Q: What surface of the target does the binder cover?

A: The binder, an antibody Fv, covers a helix and the neighbouring strand and loops of a stress responsive protein from Chloroflexota. All structures and outcomes here are a model's predictions, plausible but untested by experiment.

Q: The target sequence is: MIQHIVLFRLNESVDDLLVSDLMANFEALPAAIPEIEHLEVARDIVGRPVSCHFGLVSRFADREALQRYQAHPVHVAAFERTKAHLDHMLVLDYELEA

The starting binder is: VH: EVQLQESGAELMKPGASVKISCKATGYFLANMFLEWIKQRPGHSLEWIGEIILQMGQIYYNEKVKGKVTFTADASSNTAYMQLSSLTSEDSAVYYCARLRSRSNYWGQGTTLTVSS VL: DIELTQSPATLSVTPGDSVSLSCRASQSVSKILHWYQQKSHESPRLLIKYGKKLESGIPSRFSGSGSGTDFTLSINSVETEDFGVYFCQQNYKSPYTFGGGTKLDIK

Co-folded model of the target and the binder:
Amino acid sequence: MIQHIVLFRLNESVDDLLVSDLMANFEALPAAIPEIEHLEVARDIVGRPVSCHFGLVSRFADREALQRYQAHPVHVAAFERTKAHLDHMLVLDYELEA
Amino acid sequence: EVQLQESGAELMKPGASVKISCKATGYFLANMFLEWIKQRPGHSLEWIGEIILQMGQIYYNEKVKGKVTFTADASSNTAYMQLSSLTSEDSAVYYCARLRSRSNYWGQGTTLTVSS
Amino acid sequence: DIELTQSPATLSVTPGDSVSLSCRASQSVSKILHWYQQKSHESPRLLIKYGKKLESGIPSRFSGSGSGTDFTLSINSVETEDFGVYFCQQNYKSPYTFGGGTKLDIK
């Protein structure tokens, strides 16, 4: 089981409504992408200078499933919309024991 | 302090292949979304595609699929674009760039001339 | 693909004139439209981001407005250093595209 965590720090082009729209695009992915074992989309609530704006916590059966997810057209479209407003992105992938 | 340094001008014959380099200094290439852009003389800019090393992802403009190949070498902090089966329509200036609004950087451009 | 149509193609002005350059998108790009200046034999330079935000180090005589499909770059009191070609660019939807450019010439 692979845990896939992504943190998005957005640029000055965003407001709260736009952040909600970007999050909703990711929240829709489990219905379209069977490789997703789990997906949580969360907004930062503290708002420090070092904080991201929102993030993804997700799980995949193995590395091949993660790769198929990342290449899936629905994921590519959702990521593309966030990418237009992206300042910085951090990614953490690790194995879960289950 | 961040710089994108491209390889020098190229004069090529039709049918050949060429590899253009883009070396990043002052920033890790592995931490950027790098774009490749074409500009023919007297024409506008055309997006060729991007490489996102953080995710191991490459996106090509469909119009250039099969013409170009992106690679990167993390040890030398250098990205590459290879163009194959050159024609006179490939004669252009090629830029590598980071198009993010907060950190917008452009290489100086590589002039490619394809002539018989 | 999202087509960006710039007008006019060429604009001849005297230093001190004020000008407006148009960029029209074939479909909405929201605010994800940027303006670049390119001088002869140089790389493009970012001027305006997200339709209206002035890039750091760019003179305040440059301004942008619009959203959706219709965008305008304005230069108040053109200076001799402003002559060159101006491009709009969208990265709202792949493939990313540039407008055809507006050449700003000395009259």
């Amino acid at each position: 089981m692979i845990q896939h965590i992504v943190l998005f720090r957005l640029n000055e082009s965003v407001d709260d409504l736009l952040v909600s729209d970007l999050m909703a695009n990711f929240e829709a992915l489990p219905a379209a992408i069977p490789e997703i074992e789990h997906l949580e989309v969360a907004r930062d609530i503290v708002g420090r200078p070092v904080s991201c704006h929102f993030g993804l916590v997700s799980r995949f059966a193995d590395r091949e499933a993660l790769q198929r997810y990342q290449a899936h057209p629905v994921h590519v479209a959702a990521f593309e919309r966030t990418k237009a407003h992206l300042d910085h992105m951090l990614v953490l992938d690790y194995e879960l024991e289950a | 302090e961040v710089q994108l340094q491209e390889s020098g001008a190229e004069l090529m014959k039709p049918g050949a292949s060429v590899k253009i380099s883009c070396k990043a200094t002052g920033y890790f290439l592995a931490n950027m979304f790098l774009e490749w852009i074409k500009q023919r003389p007297g024409h506008s800019l055309e997006w060729i595609g991007e490489i996102i090393l953080q995710m191991g992802q490459i996106y090509y403009n469909e119009k250039v699929k099969g013409k170009v190949t992106f690679t990167a070498d993390a040890s030398s902090n250098t990205a590459y674009m290879q163009l194959s089966s050159l024609t006179s329509e490939d004669s252009a200036v090629y830029y590598c760039a980071r198009l993010r609004s907060r950190s917008n950087y452009w290489g100086q451009g590589t002039t490619l001339t394809v002539s018989s | 693909d999202i087509e960006l149509t710039q007008s006019p193609a060429t604009l001849s002005v005297t230093p001190g004139d004020s000008v407006s350059l148009s960029c029209r998108a074939s479909q909405s790009v929201s605010k994800i439209l940027h303006w670049y200046q390119q001088k002869s034999h140089e790389s493009p330079r970012l001027l305006i981001k997200y339709g209206k935000k002035l890039e750091s180090g760019i003179p305040s005589r440059f301004s942008g407005s619009g959203s959706g499909t219709d965008f305008t770059l304005s230069i108040n009191s053109v200076e001799t250093e402003d002559f060159g070609v101006y491009f709009c660019q969208q990265n709202y939807k792949s493939p990313y595209t540039f407008g055809g450019g507006t050449k700003l010439d000395i009259k």

How are residues labelled?

A: H: and L: mark the binder's heavy and light chains; target residues have no prefix. Numbering is sequential along each chain.

Q: The first step swaps H:glutamate 50 to threonine and H:arginine 100 to aspartate. The glutamate forms a salt bridge with Lys83, whose backbone the arginine hydrogen-bonds. How does binding compare with the incumbent, the best design so far?

A: It is predicted to be far worse, with no reliable pose. Losing both holds on Lys83 is the likely cause.

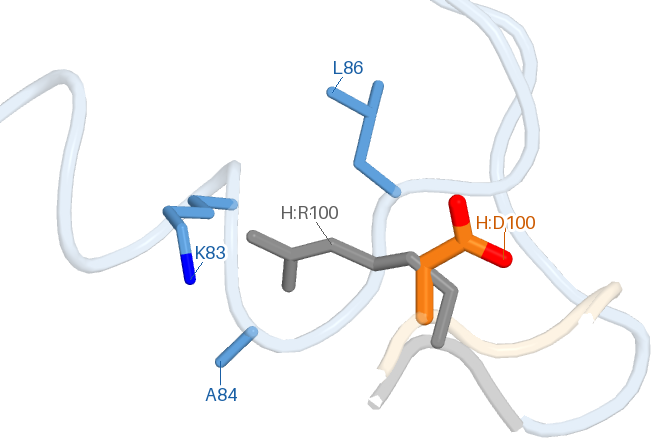
H:arginine 100 to aspartate near Lys83, Ala84 and Leu86, with the old side chain gray, the new orange and target residues blue. Dashes in these pictures mark polar contacts in a single prediction; the text follows the consensus of the predictions, so the two can differ.

Q: Take H:methionine 55 to arginine, H:arginine 102 to leucine, L:serine 94 to threonine and L:tyrosine 96 to isoleucine. The originals respectively lie against Phe79 and Met89, pair with Asp87, graze Glu80 and graze Lys83. Is the interface damaged?

A: Yes, predicted binding suffers greatly, and the pose is uncertain. A charge on the hydrophobic Phe79 patch is one suspect among several.

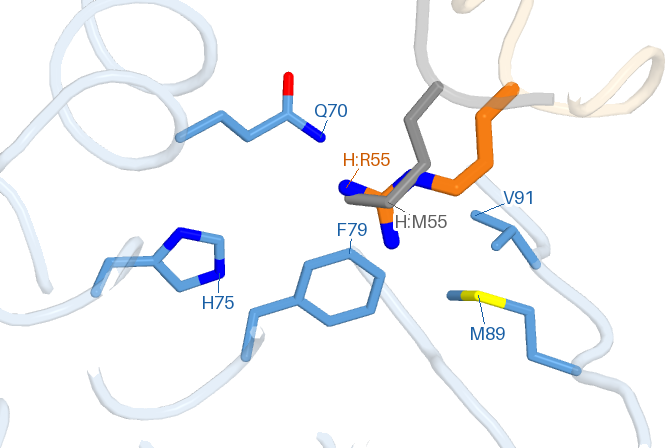
H:methionine 55 to arginine near Phe79, Met89 and Val91.

Q: H:Ser101 only brushes Asn11. Does H:serine 101 to alanine tighten or loosen the modelled complex?

A: It loosens it, leaving no dependable pose. So faint a contact does not explain the loss.

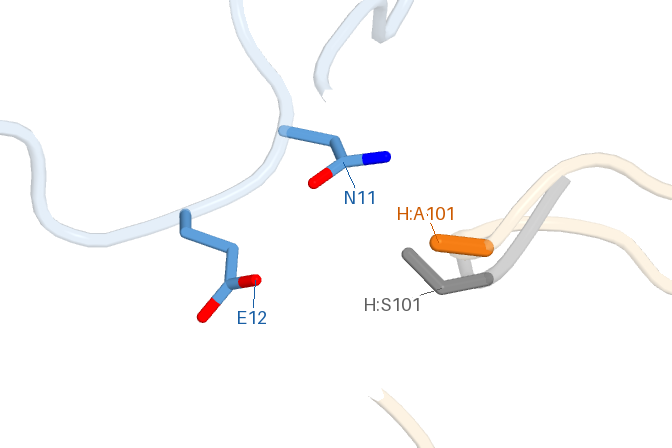
H:serine 101 to alanine beside Asn11 and Glu12.

Q: H:Phe33 touches Phe79, Lys83, Leu86 and Met89. Does H:phenylalanine 33 to isoleucine, with H:serine 101 to glycine near Asn11, raise, lower or preserve binding?

A: It raises predicted binding, and both swaps enter the incumbent. H:Ile33 keeps only Lys83, while H:Gly101, in CDR-H3, hydrogen-bonds backbone to backbone with Leu86. H:Tyr59 meets Val76, and backbone hydrogen bonds join H:Arg102 to Asp87 and L:Ser94 to Glu80. Glycine may let the loop settle closer, though either swap could be responsible.

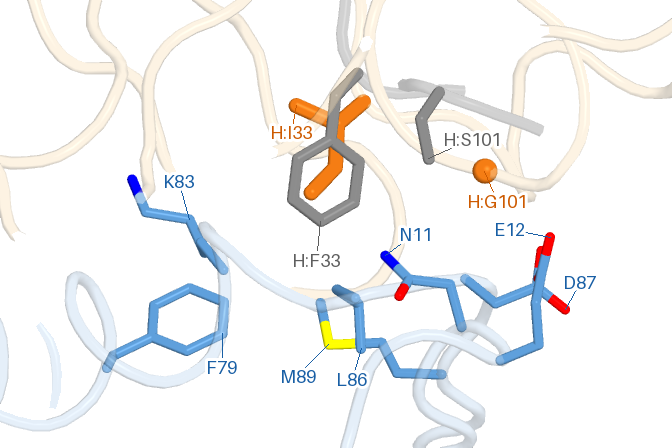
H:phenylalanine 33 to isoleucine and H:serine 101 to glycine near Phe79, Lys83 and Leu86.

Q: In CDR-H2, H:Gln57 touches and hydrogen-bonds Gln70. How does H:glutamine 57 to methionine affect the favourability of binding?

A: It goes up in the model, and the swap is kept. Methionine rests against Gln70 without the bond, suggesting that packing matters more here.

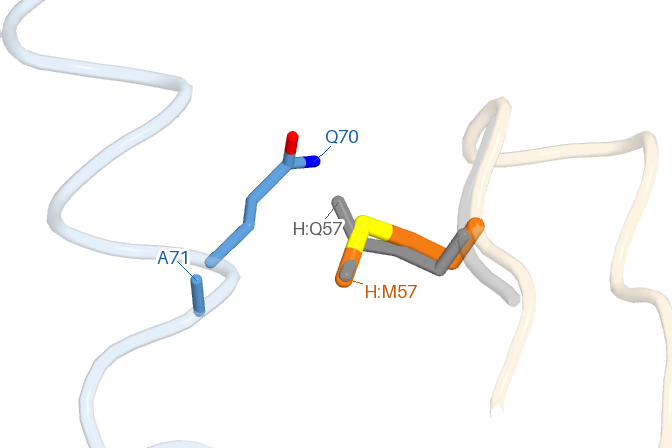
H:glutamine 57 to methionine beside Gln70 and Ala71.

Q: H:Met55 lies on Phe79 and Met89. After H:methionine 55 to leucine, how does the binder compare with the incumbent?

A: It is predicted to bind better, and takes over. Leucine also reaches Val91 and makes a backbone hydrogen bond to Gln70. H:Gln54 and L:Lys31 bond to the backbones of Met89 and Ser13 respectively, and L:Tyr50 meets Ala84, although L:Tyr96 loses a bond to Lys83. The branched hydrophobic side chain probably fits this patch more snugly.

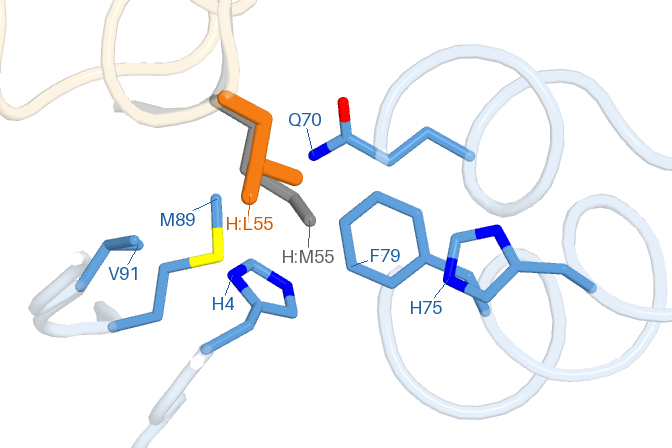
H:methionine 55 to leucine among Gln70, Phe79, Met89 and Val91.

Q: Next come H:phenylalanine 28 to proline, H:leucine 53 to glutamine, L:isoleucine 32 to valine and L:glycine 51 to alanine. Only L:Ile32 has a lasting contact, with Ala84. Do these harm the interface?

A: No, binding is expected to benefit, and all four carry forward. L:Val32 still touches Ala84, L:Tyr50 gains His85, and H:Leu55 loses its bond to Gln70. These small shifts leave the gain unexplained.

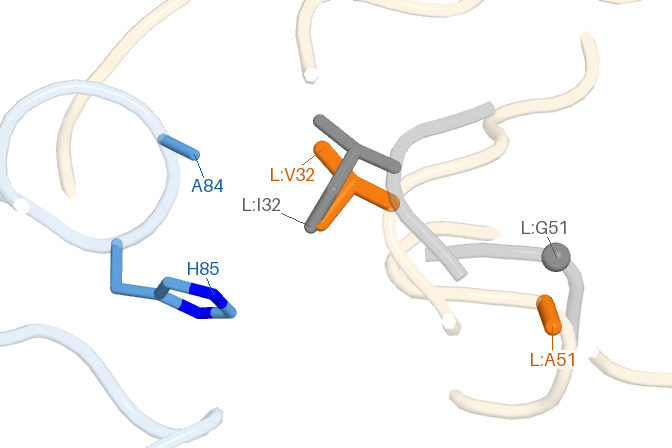
L:isoleucine 32 to valine and L:glycine 51 to alanine near Ala84 and His85.

Q: Consider H:isoleucine 52 to serine, H:leucine 55 to lysine, H:glycine 101 to asparagine and L:tyrosine 96 to proline. The first two originals cover the Phe79 patch, the glycine bonds to Leu86, and the tyrosine skims Glu80 and Lys83. Does the complex tighten or loosen?

A: The modelled complex loosens sharply, with no trustworthy pose. Polar replacements on the hydrophobic patch plausibly contribute, but no swap is isolated.

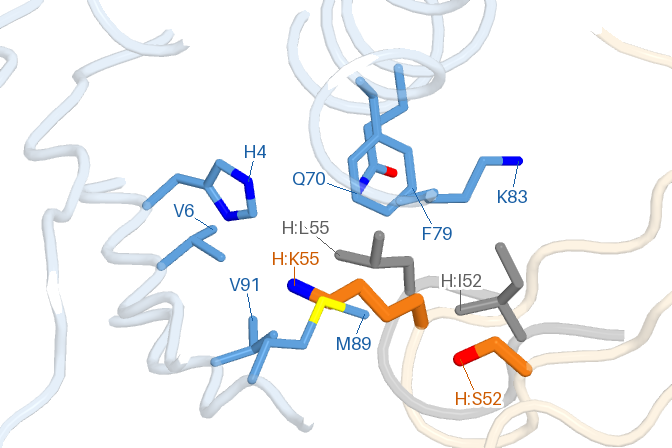
H:leucine 55 to lysine and H:isoleucine 52 to serine, laid onto the earlier design's pose, near Phe79, Met89 and Val91.

Q: H:Arg102 forms a salt bridge with Asp87 but sits near the like-charged Arg9; H:Asn104 has no lasting contact. Do H:arginine 102 to threonine and H:asparagine 104 to aspartate raise, lower or preserve binding?

A: They preserve predicted binding, so the incumbent stays. Threonine keeps the backbone bond to Asp87 and adds another hydrogen bond there, while L:Tyr92 bonds to Arg81 and L:Ser94 gains a bond to Glu80. These, with less repulsion from Arg9, may offset the lost bridge.

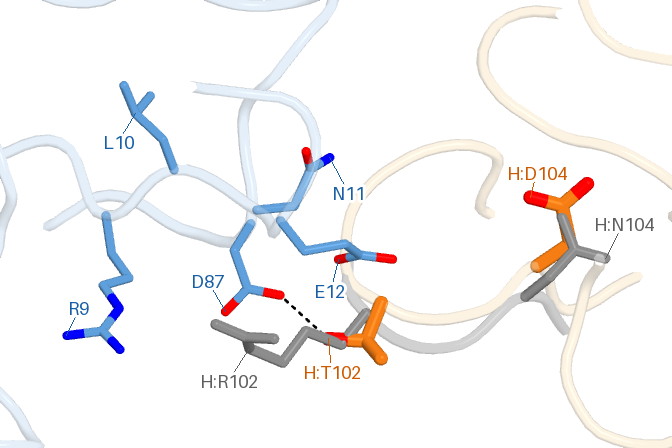
H:arginine 102 to threonine and H:asparagine 104 to aspartate, with Arg9, Asn11 and Asp87.

Q: How does H:asparagine 104 to aspartate alone, off the contact surface, affect the favourability of binding?

A: It is essentially unaffected in the model, and the swap is dropped. H:Arg102 loses its backbone bond to Asp87, apparently at little cost.

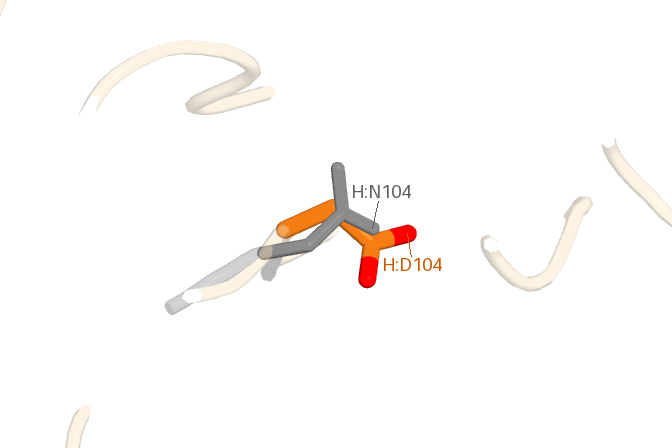
H:asparagine 104 to aspartate, with no target residue close enough to draw.

Q: L:Glu55, in CDR-L2, makes no persistent contact. Following L:glutamate 55 to aspartate, how does the binder compare?

A: It is predicted to bind comparably, and the incumbent stands. Aspartate also stays clear of the target, which probably explains the tie.

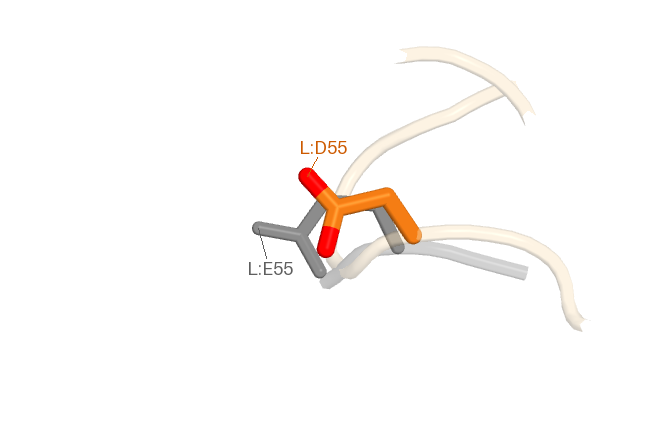
L:glutamate 55 to aspartate, with no target residue within drawing range.

Q: H:Leu55 covers Phe79, Met89 and Val91, and H:Met57 rests on Gln70. Do H:leucine 55 to histidine and H:methionine 57 to asparagine damage the interface?

A: Yes, computed binding suffers badly. Histidine reaches the same residues, but asparagine hardly meets Gln70. A more polar ring on the patch, a shorter reach toward Gln70, or both could be responsible.

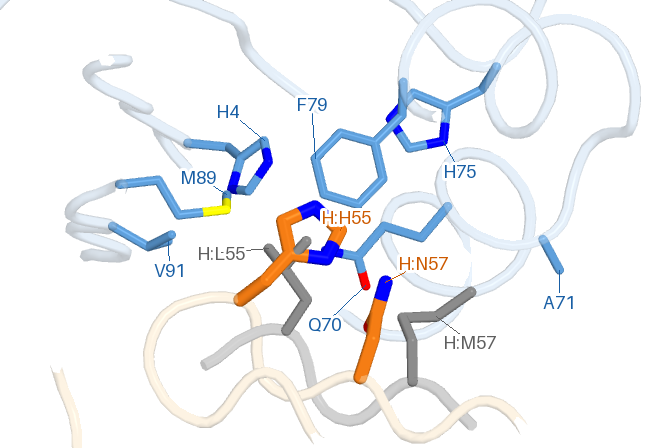
H:leucine 55 to histidine and H:methionine 57 to asparagine near Gln70, Phe79, Met89 and Val91.

Q: L:Ser94, in CDR-L3, has a backbone hydrogen bond to Glu80. Does L:serine 94 to arginine tighten or loosen the complex?

A: It greatly loosens the modelled complex, and no clear pose emerges. Although Glu80 offers an opposite charge, arginine may be too bulky or be repelled by Lys83.

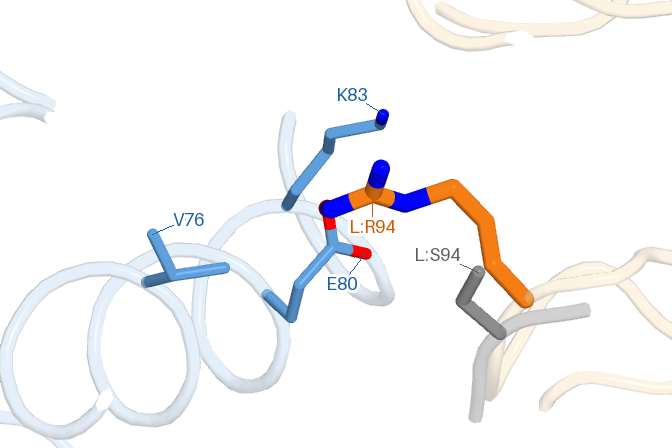
L:serine 94 to arginine near Val76, Glu80 and Lys83.

Q: This step combines H:methionine 57 to serine, H:glycine 101 to serine, L:tyrosine 50 to glycine and L:tyrosine 92 to asparagine. The heavy-chain originals hold Gln70 and Leu86; L:Tyr50 engages Asn11, Ser13, Ala84 and His85; L:Tyr92 grazes Glu80. Is binding raised, lowered or preserved?

A: Predicted binding is lowered steeply. L:Gly50 loses hold of the target, and the other replacements only brush it. H:Gln54 gains Val91, but the Leu86 bond, the Asp87 salt bridge and L:Lys31's bond to Ser13 disappear. The damage is probably shared.

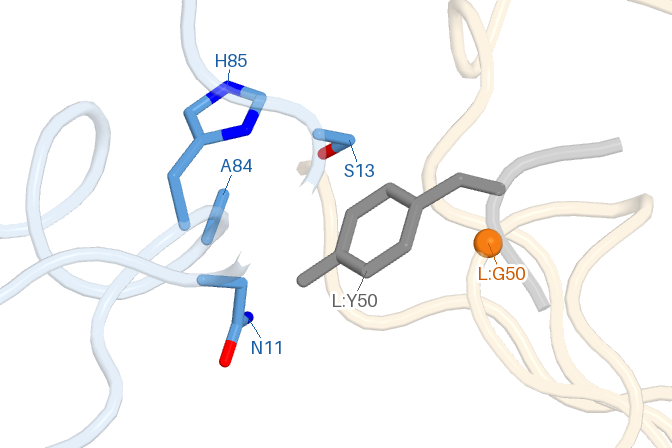
L:tyrosine 50 to glycine near Asn11, Ser13, Ala84 and His85.

Q: H:Gly101 and L:Lys31 bond to the backbones of Leu86 and Ser13 respectively. How do H:glycine 101 to histidine and L:lysine 31 to threonine affect the favourability of binding?

A: It goes down in the model. Both bonds vanish, as does H:Arg102's backbone bond to Asp87. Histidine touches Asp87 and bonds to its backbone, and L:Tyr92 and L:Ser94 gain bonds to Arg81 and Glu80, apparently too little to compensate.

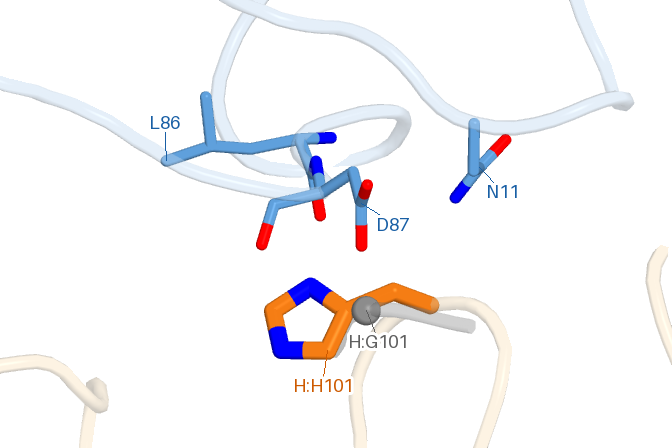
H:glycine 101 to histidine near Asn11, Leu86 and Asp87.

Q: Which design comes out best overall?

A: The incumbent from the seventh step, predicted to bind far better than the start, with a confidently modelled interface. It carries H:Pro28, H:Ile33, H:Gln53, H:Leu55, H:Met57, H:Gly101, L:Val32 and L:Ala51.

Its sequence is: VH: EVQLQESGAELMKPGASVKISCKATGYPLANMILEWIKQRPGHSLEWIGEIIQQLGMIYYNEKVKGKVTFTADASSNTAYMQLSSLTSEDSAVYYCARLRGRSNYWGQGTTLTVSS VL: DIELTQSPATLSVTPGDSVSLSCRASQSVSKVLHWYQQKSHESPRLLIKYAKKLESGIPSRFSGSGSGTDFTLSINSVETEDFGVYFCQQNYKSPYTFGGGTKLDIK

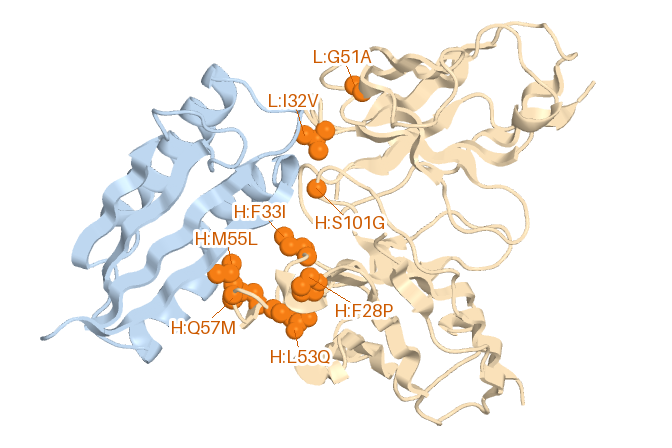
The whole final complex, target pale blue and binder pale orange, with side chains that differ from the start as orange spheres.

Q: What does this target want from a binder?

A: The predictions favour hydrophobic side chains in CDR-H2: H:Leu55 on Phe79, Met89 and Val91, and H:Met57 against Gln70, each supported by a single swap, with H:Ile52 alongside. They also favour H:Gly101, whose backbone pairs with Leu86, the aromatic L:Tyr50 spanning Asn11 and His85, and the charged H:Glu50 and H:Arg100 holding Lys83, though that evidence comes from combined swaps. Opposite Asp87, either H:Arg102 or a hydrogen-bonding threonine seems acceptable.

The predictions argue against arginine in place of the small L:Ser94 and, less directly, against charged or polar replacements for H:Leu55, short polar ones for H:Met57, and adding a side chain at H:Gly101.